# Mutating a minibinder against an SCP2 domain-containing protein

The target was an SCP2 domain-containing protein, represented by this sequence: MLSIQKGEDLLSITLNNILSFRKDEKEFINLVVNWNKNIIIEILDFYLIEVIFNGNQISFKTNNFDKKIHLKVQLDLQTFLDIAYLRVNPISAVLKRRLRIKGLLKIRTLLKFMKIFLESMKMVAANPNLNYYEQNKKTR

The starting minibinder was: KDSSDEEAIELLLMIFSFNFGAKNSPEFKKLAEEFFRFADKIKDSSSPSKFSKEDRERLRDFQKELIKLLQ

Predicted structure:
Amino acid sequence: MLSIQKGEDLLSITLNNILSFRKDEKEFINLVVNWNKNIIIEILDFYLIEVIFNGNQISFKTNNFDKKIHLKVQLDLQTFLDIAYLRVNPISAVLKRRLRIKGLLKIRTLLKFMKIFLESMKMVAANPNLNYYEQNKKTR
Amino acid sequence: KDSSDEEAIELLLMIFSFNFGAKNSPEFKKLAEEFFRFADKIKDSSSPSKFSKEDRERLRDFQKELIKLLQ
């Protein structure tokens, strides 16, 4: 398991870059300000990563996880990709047991986490340069 | 054959796609286009779908180069 501190984990780097896209946006800052949550994402057989919200900071760990975890989500890679590409709604994934969640107040925590990440991913996906693989296919 | 090999390609495609907005350097764009052609070759092969030892080494090289560019 790779940590963002080593710079060896492509997913942590990618999530950091996605969120950094909105770091100066007032609406995004308001979502993150004074929100303190430790969230584990387990992508079965690929990744185990903690996303740490500590006021106006967001950080990542791949080991030495914090003892207090407010939400743990567990899914396979295909489900993760389907959610990232907006093919599957995360709530629907929970209901169909493709996404398992654990934690105190897990639904509220999940909803805000989704709001933080899914809106950033929608903005990223709507940017012409960010869907470049499919757009570039015409010239390849 | 192996679904983990296909999943690794799809994950790396996602990683390139979601980093274009933050890293739009000529070096990043060139690497992405090389990887896209590699991915197309693997996906569009009309021969039996095989992820050769050579393909696996190239995938690893793409990952290493991408980490260097994103740091």

All structures and binding effects described here were predicted rather than measured.

## I15R+F18N

The starting sequence served as the first working design. In it, Ile15 touched target Leu10, while Phe18 lay among target Thr14, Ile18, Ala84, Met121 and Val124. When I15R+F18N was introduced, predicted binding was greatly weakened. The mutant could not be placed reliably on the target, probably because polar side chains suited this largely hydrophobic surface poorly.

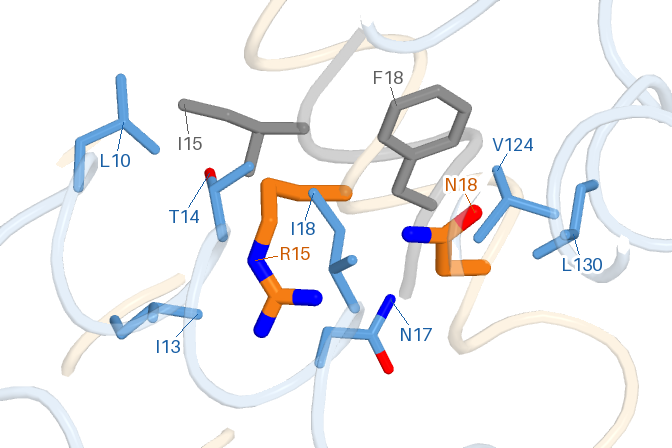
I15R+F18N near target Leu10, Thr14 and Ile18, with old side chains gray, new ones orange and target residues blue. These views use one predicted model apiece and draw its polar contacts as dashes; some don't hold up in repeat predictions, and the text doesn't count them.

## E7I+L70R

Binder Glu7 rested against target Phe46 and Leu77, and binder Leu70 against target Ile13. The modelled interaction suffered severely with E7I+L70R. No dependable arrangement of the complex emerged. A charge beside target Ile13 may have been costly, although the two mutations were not separated.

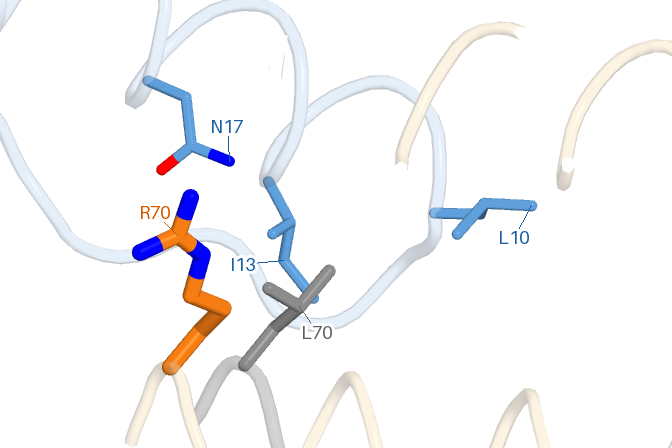
L70R beside target Leu10, Ile13 and Asn17.

## L11A+I15R

Binder Leu11 and Ile15 contacted target Leu77 and Leu10, respectively. The L11A+I15R mutant was expected to bind far less tightly than the working design. Its position on the target was uncertain. Both mutants containing I15R had fared badly, casting suspicion on arginine, but shortening binder Leu11 could also have removed useful packing.

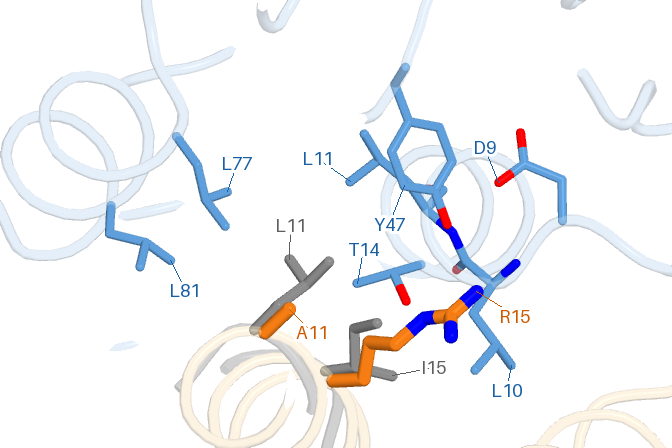
L11A+I15R overlaid on the earlier design's pose, near target Leu10, Tyr47 and Leu77.

## K23H+E33K

Lys23, in a binder loop, had no stable partner, while Glu33 in helix 2 hydrogen-bonded to target Tyr132. Predicted engagement by the K23H+E33K mutant persisted essentially unchanged. His23 hydrogen-bonded to target Asn17, and Lys33 bonded to the backbone of target Thr139 and touched Arg140. These contacts may simply have offset the lost bond, and the mutant was not kept.

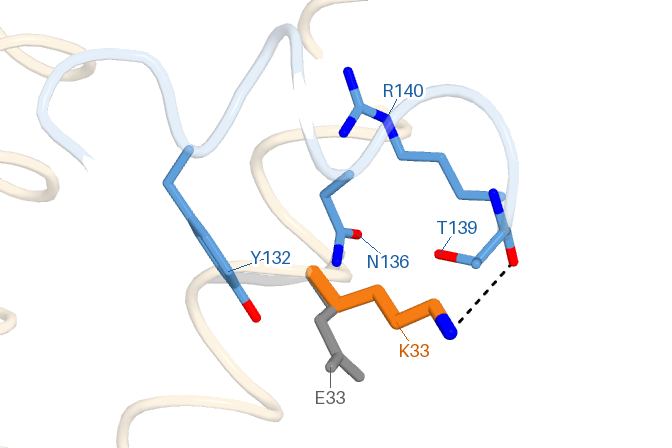
E33K with target Tyr132, Thr139 and Arg140.

## F20L+K43L

Binder Phe20 leaned on target Asn129 and Tyr132, whereas binder Lys43 only grazed target Tyr133. Applied to the working design, F20L+K43L strongly disfavored predicted binding. There was no trustworthy complex to inspect, but leucine may have been a poor substitute for the broad aromatic ring in the loop.

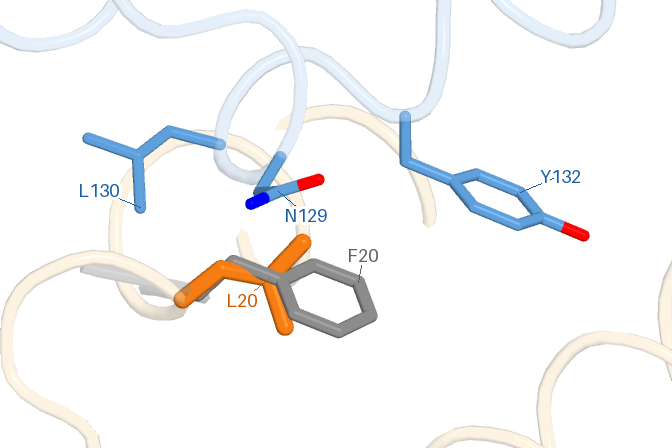
F20L near target Asn129, Leu130 and Tyr132.

## L13R+I67L

Binder Leu13 touched target Tyr133, and Ile67 in helix 3 touched target Leu10. When L13R+I67L was introduced, computed binding was left about the same, and the working design stood. Leu67 preserved its contact, as might be expected of an isomer. Arg13 met target Asn136, perhaps compensating for binder Asp40 losing its bonds to target Tyr133 and Arg140.

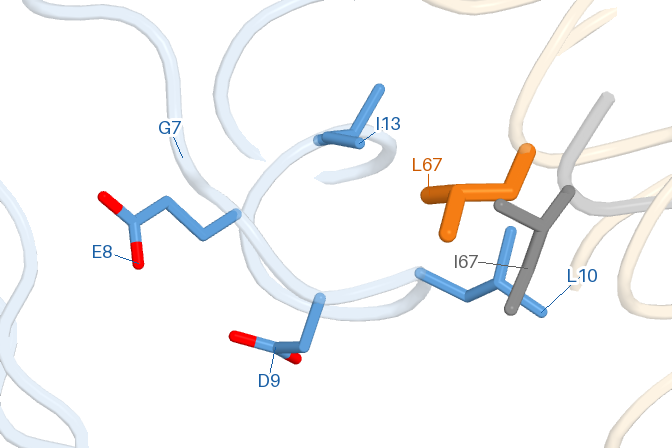
I67L beside target Leu10 and Ile13.

## F36H+L70W

Binder Phe36 lay against target Tyr132, Tyr133, Asn136 and Arg140, and binder Leu70 against target Ile13. The predicted interaction suffered with F36H+L70W. His36 retained only target Tyr132 and added a hydrogen bond to Gln135, while Trp70 kept target Ile13 and bonded to Asn17. The new bonds apparently did not repay the reduced packing at position 36 and the loss of binder Asp40's polar contacts.

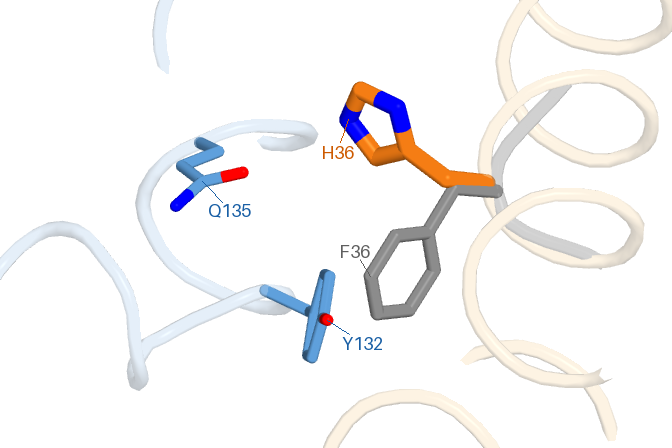
F36H near target Tyr132 and Gln135, with the old binder overlaid on the new pose.

## D2M+S17D

Binder Asp2 made no lasting contact, and Ser17 in helix 1 merely brushed target Leu130 and Tyr133. The D2M+S17D mutant was predicted to bind more tightly, and it became the working design. Asp17 hydrogen-bonded to target Tyr85 and the backbone of Asn131 and Tyr132, while Met2 scarcely reached target Gln78. A carboxylate readily accepts bonds from hydroxyl and backbone amide groups, making Asp17 a plausible contributor, though it was not tested alone.

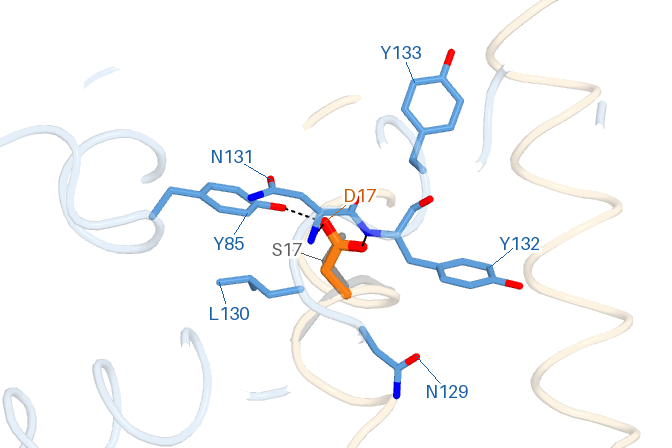
S17D among target Tyr85, Asn131 and Tyr132.

## N19Y+L66M

Binder Asn19 hydrogen-bonded to target Thr14 and Asn17, and binder Leu66 touched target Leu10. Modelled engagement by the N19Y+L66M mutant waned sharply. Tyr19 rested on target Asn17 without either bond, and Met66 had no consistent partner. Losing a compact polar anchor together with a hydrophobic contact probably explained the decline.

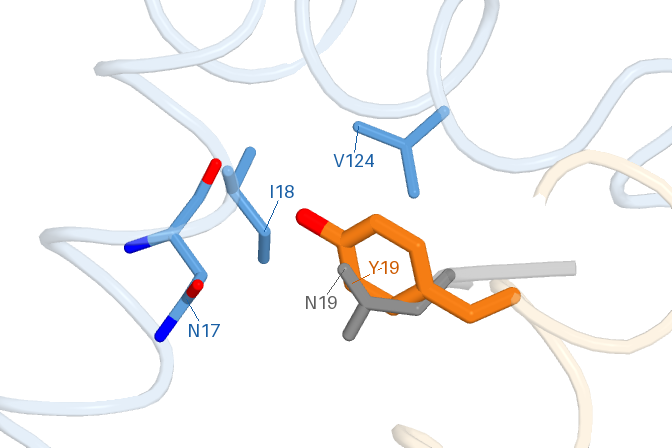
N19Y near target Asn17, Ile18 and Val124, with the old binder overlaid on the new pose.

## E7K+I15V

Binder Glu7 still contacted target Phe46 and Leu77, and binder Ile15 target Leu10. Applied to the working design, E7K+I15V favored predicted binding and was carried forward. Both new residues kept those partners, while binder Leu11 gained target Tyr47 and binder Leu12 gained target Leu10. The smaller valine may have let helix 1 settle closer, and lysine may have complemented nearby target Asp45, although no salt bridge appeared.

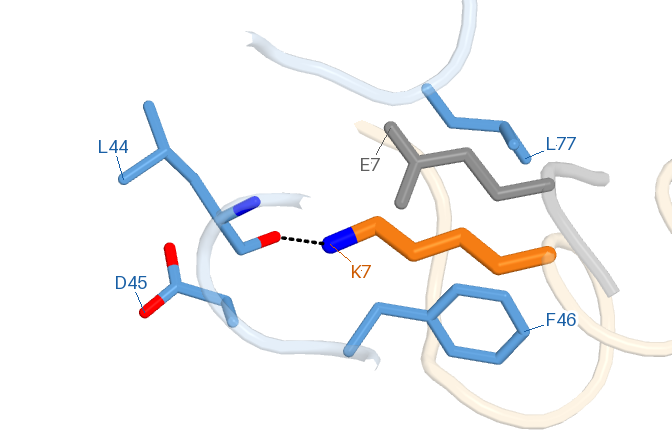
E7K with target Asp45, Phe46 and Leu77.

## M14L+F36N

Binder Met14 sat against target Phe80, Leu81 and Tyr85, and binder Phe36 against target Tyr132 and Tyr133. When M14L+F36N was introduced, predicted binding was essentially unchanged, and the pair was set aside. Leu14 lost target Tyr85, and Asn36 lost target Tyr133. The contacts did not explain why these losses were tolerated.

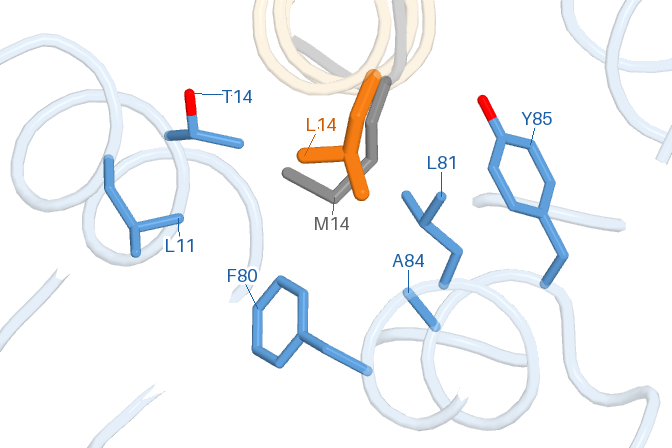
M14L beside target Phe80, Leu81 and Tyr85.

## D17I+F18W

Binder Asp17 held its hydrogen bonds, beside Phe18 in the hydrophobic patch around target Ile18, Ala84 and Val124. The computed interaction suffered with D17I+F18W. Ile17 touched target Tyr85 and Leu130, while Trp18 stayed in the patch and bonded to the backbone of target Ala84. Losing aspartate's bonds while accommodating a larger ring may have been too costly in combination.

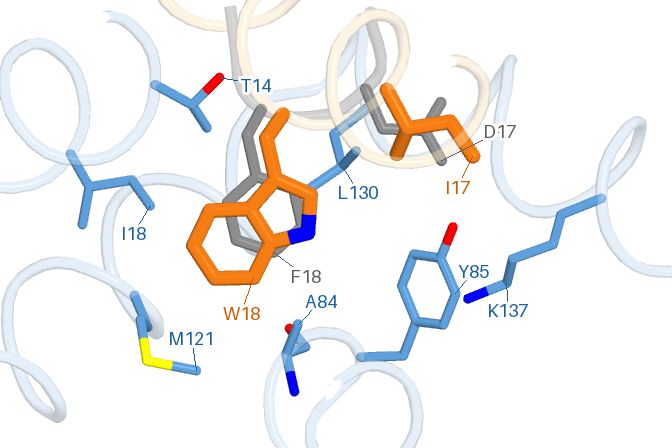
D17I+F18W among target Ile18, Ala84, Tyr85 and Leu130.

## F36Y+D40L

Binder Phe36 contacted target Tyr132 and Tyr133, while binder Asp40 hydrogen-bonded to target Tyr133 and formed a salt bridge with Arg140. The F36Y+D40L mutant was expected to bind about as tightly as the working design and was not adopted. Tyr36 touched target Tyr132, Gln135 and Asn136, bonding to the Gln135 backbone, and Leu40 met target Thr139. The salt bridge thus seemed replaceable.

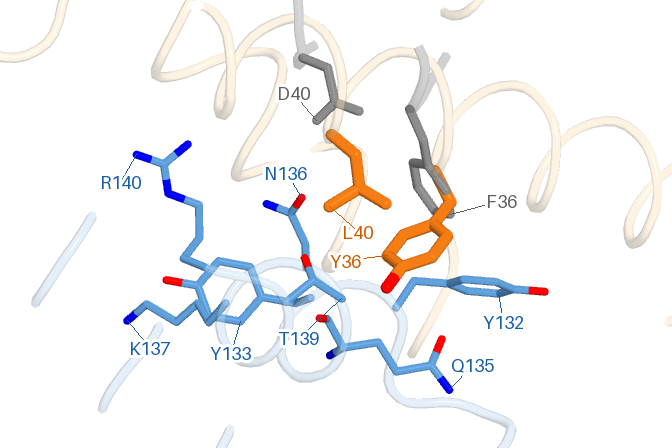
F36Y+D40L near target Tyr132, Gln135, Thr139 and Arg140.

## F18L+A32R

Binder Phe18 spanned target Thr14, Ile18, Ala84, Tyr85, Val124 and Leu130, whereas binder Ala32 lacked a regular partner. Predicted engagement by the F18L+A32R mutant held roughly level, so the working design remained. Leu18 kept only target Thr14, and Arg32 lay against target Tyr132. Arginine packs well on aromatic rings, which may have balanced the loss.

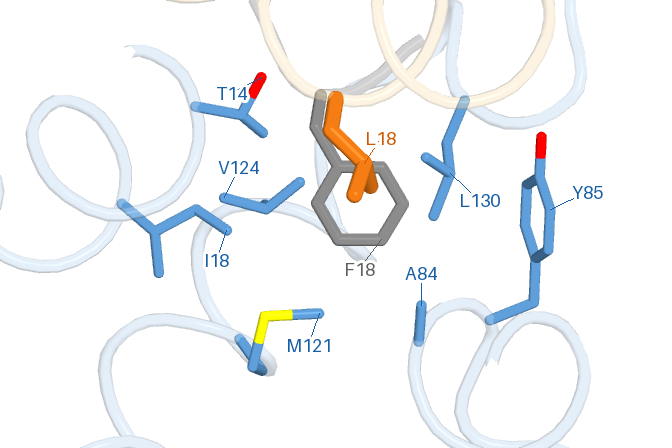
F18L with target Thr14, Ile18, Ala84 and Val124.

## S4W+D17L

Binder Ser4 skimmed target Asp45 and Phe46, while binder Asp17 bonded to target Tyr85, Asn131 and Tyr132. Applied to the working design, S4W+D17L was about neutral for predicted binding and was not retained. Trp4 rested on target Phe46, and Leu17 on target Tyr85, Leu130 and Tyr132. Added hydrophobic packing apparently could stand in for aspartate's hydrogen bonds.

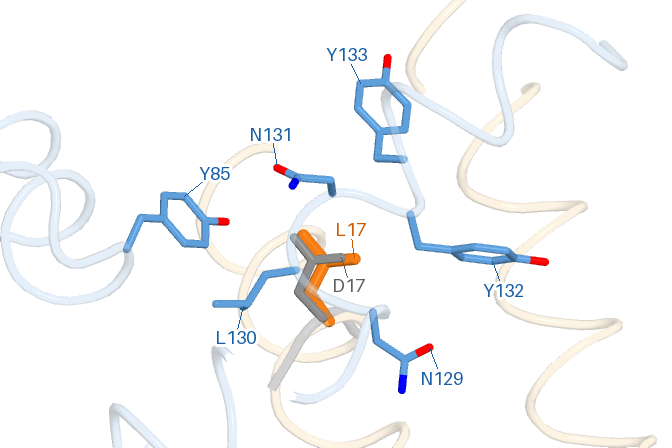
D17L beside target Tyr85, Leu130 and Tyr132.

## M14F+G21Q

Binder Met14 contacted target Phe80, Leu81 and Tyr85, and Gly21 in the binder loop hardly reached target Asn127. When M14F+G21Q was introduced, predicted binding improved, and both mutations were kept. Phe14 lay among target Leu11, Thr14, Phe80, Leu81 and Ala84. Gln21 bonded to the backbone of target Asn17 and touched target Phe21, while binder Phe20 gained target Phe21 and Ser120. Fuller hydrophobic packing, a better-seated loop or both could have been responsible.

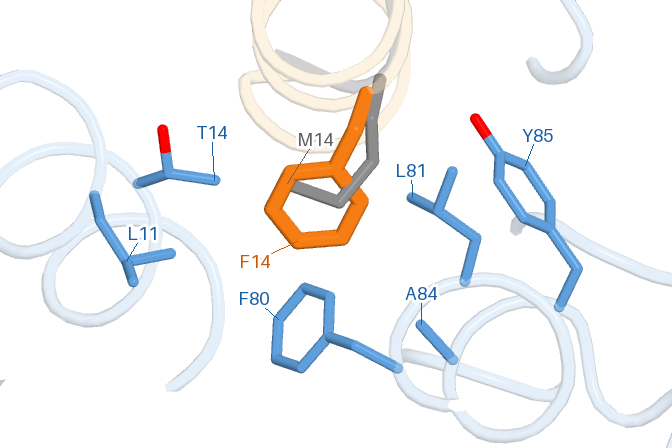
M14F among target Leu11, Thr14, Phe80, Leu81 and Ala84.

## What the predictions favored

The best design combined D2M+E7K+M14F+I15V+S17D+G21Q and was predicted to bind far better than the start, with a confidently modelled interface. Its sequence was: KMSSDEKAIELLLFVFDFNFQAKNSPEFKKLAEEFFRFADKIKDSSSPSKFSKEDRERLRDFQKELIKLLQ

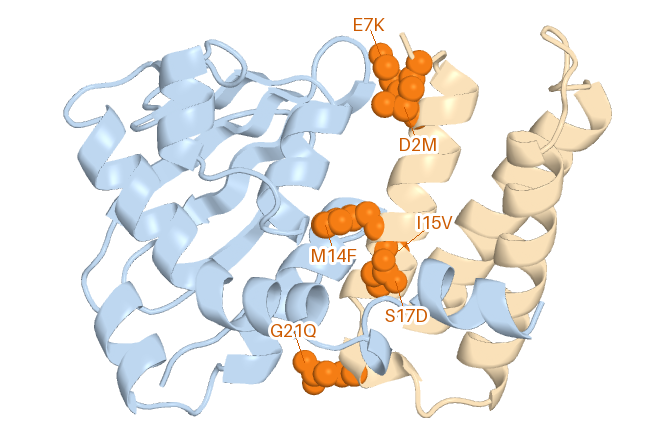
The final complex, with the target pale blue, the binder pale orange and side chains that differ from the start as orange spheres.

The predictions favored a hydrophobic face on binder helix 1, with leucine at 11, valine at 15 against target Leu10, and phenylalanines at 14 and 18 covering the surface around target Ile18, Phe80 and Ala84. Around this face they favored binder Lys7, hydrogen bonds from Asp17, Asn19 and Gln21, an aromatic Phe20, and aliphatic residues at 66, 67 and 70 against target Leu10 and Ile13. Binder positions 36 and 40 were more forgiving, and leucine was tolerated at 17 or 18 alongside new packing elsewhere.

Because mutations came in pairs, individual preferences remained inferences. The predictions argued most strongly against combinations that placed arginine at binder position 15 or 70, asparagine at 18, tyrosine at 19 or leucine at 20.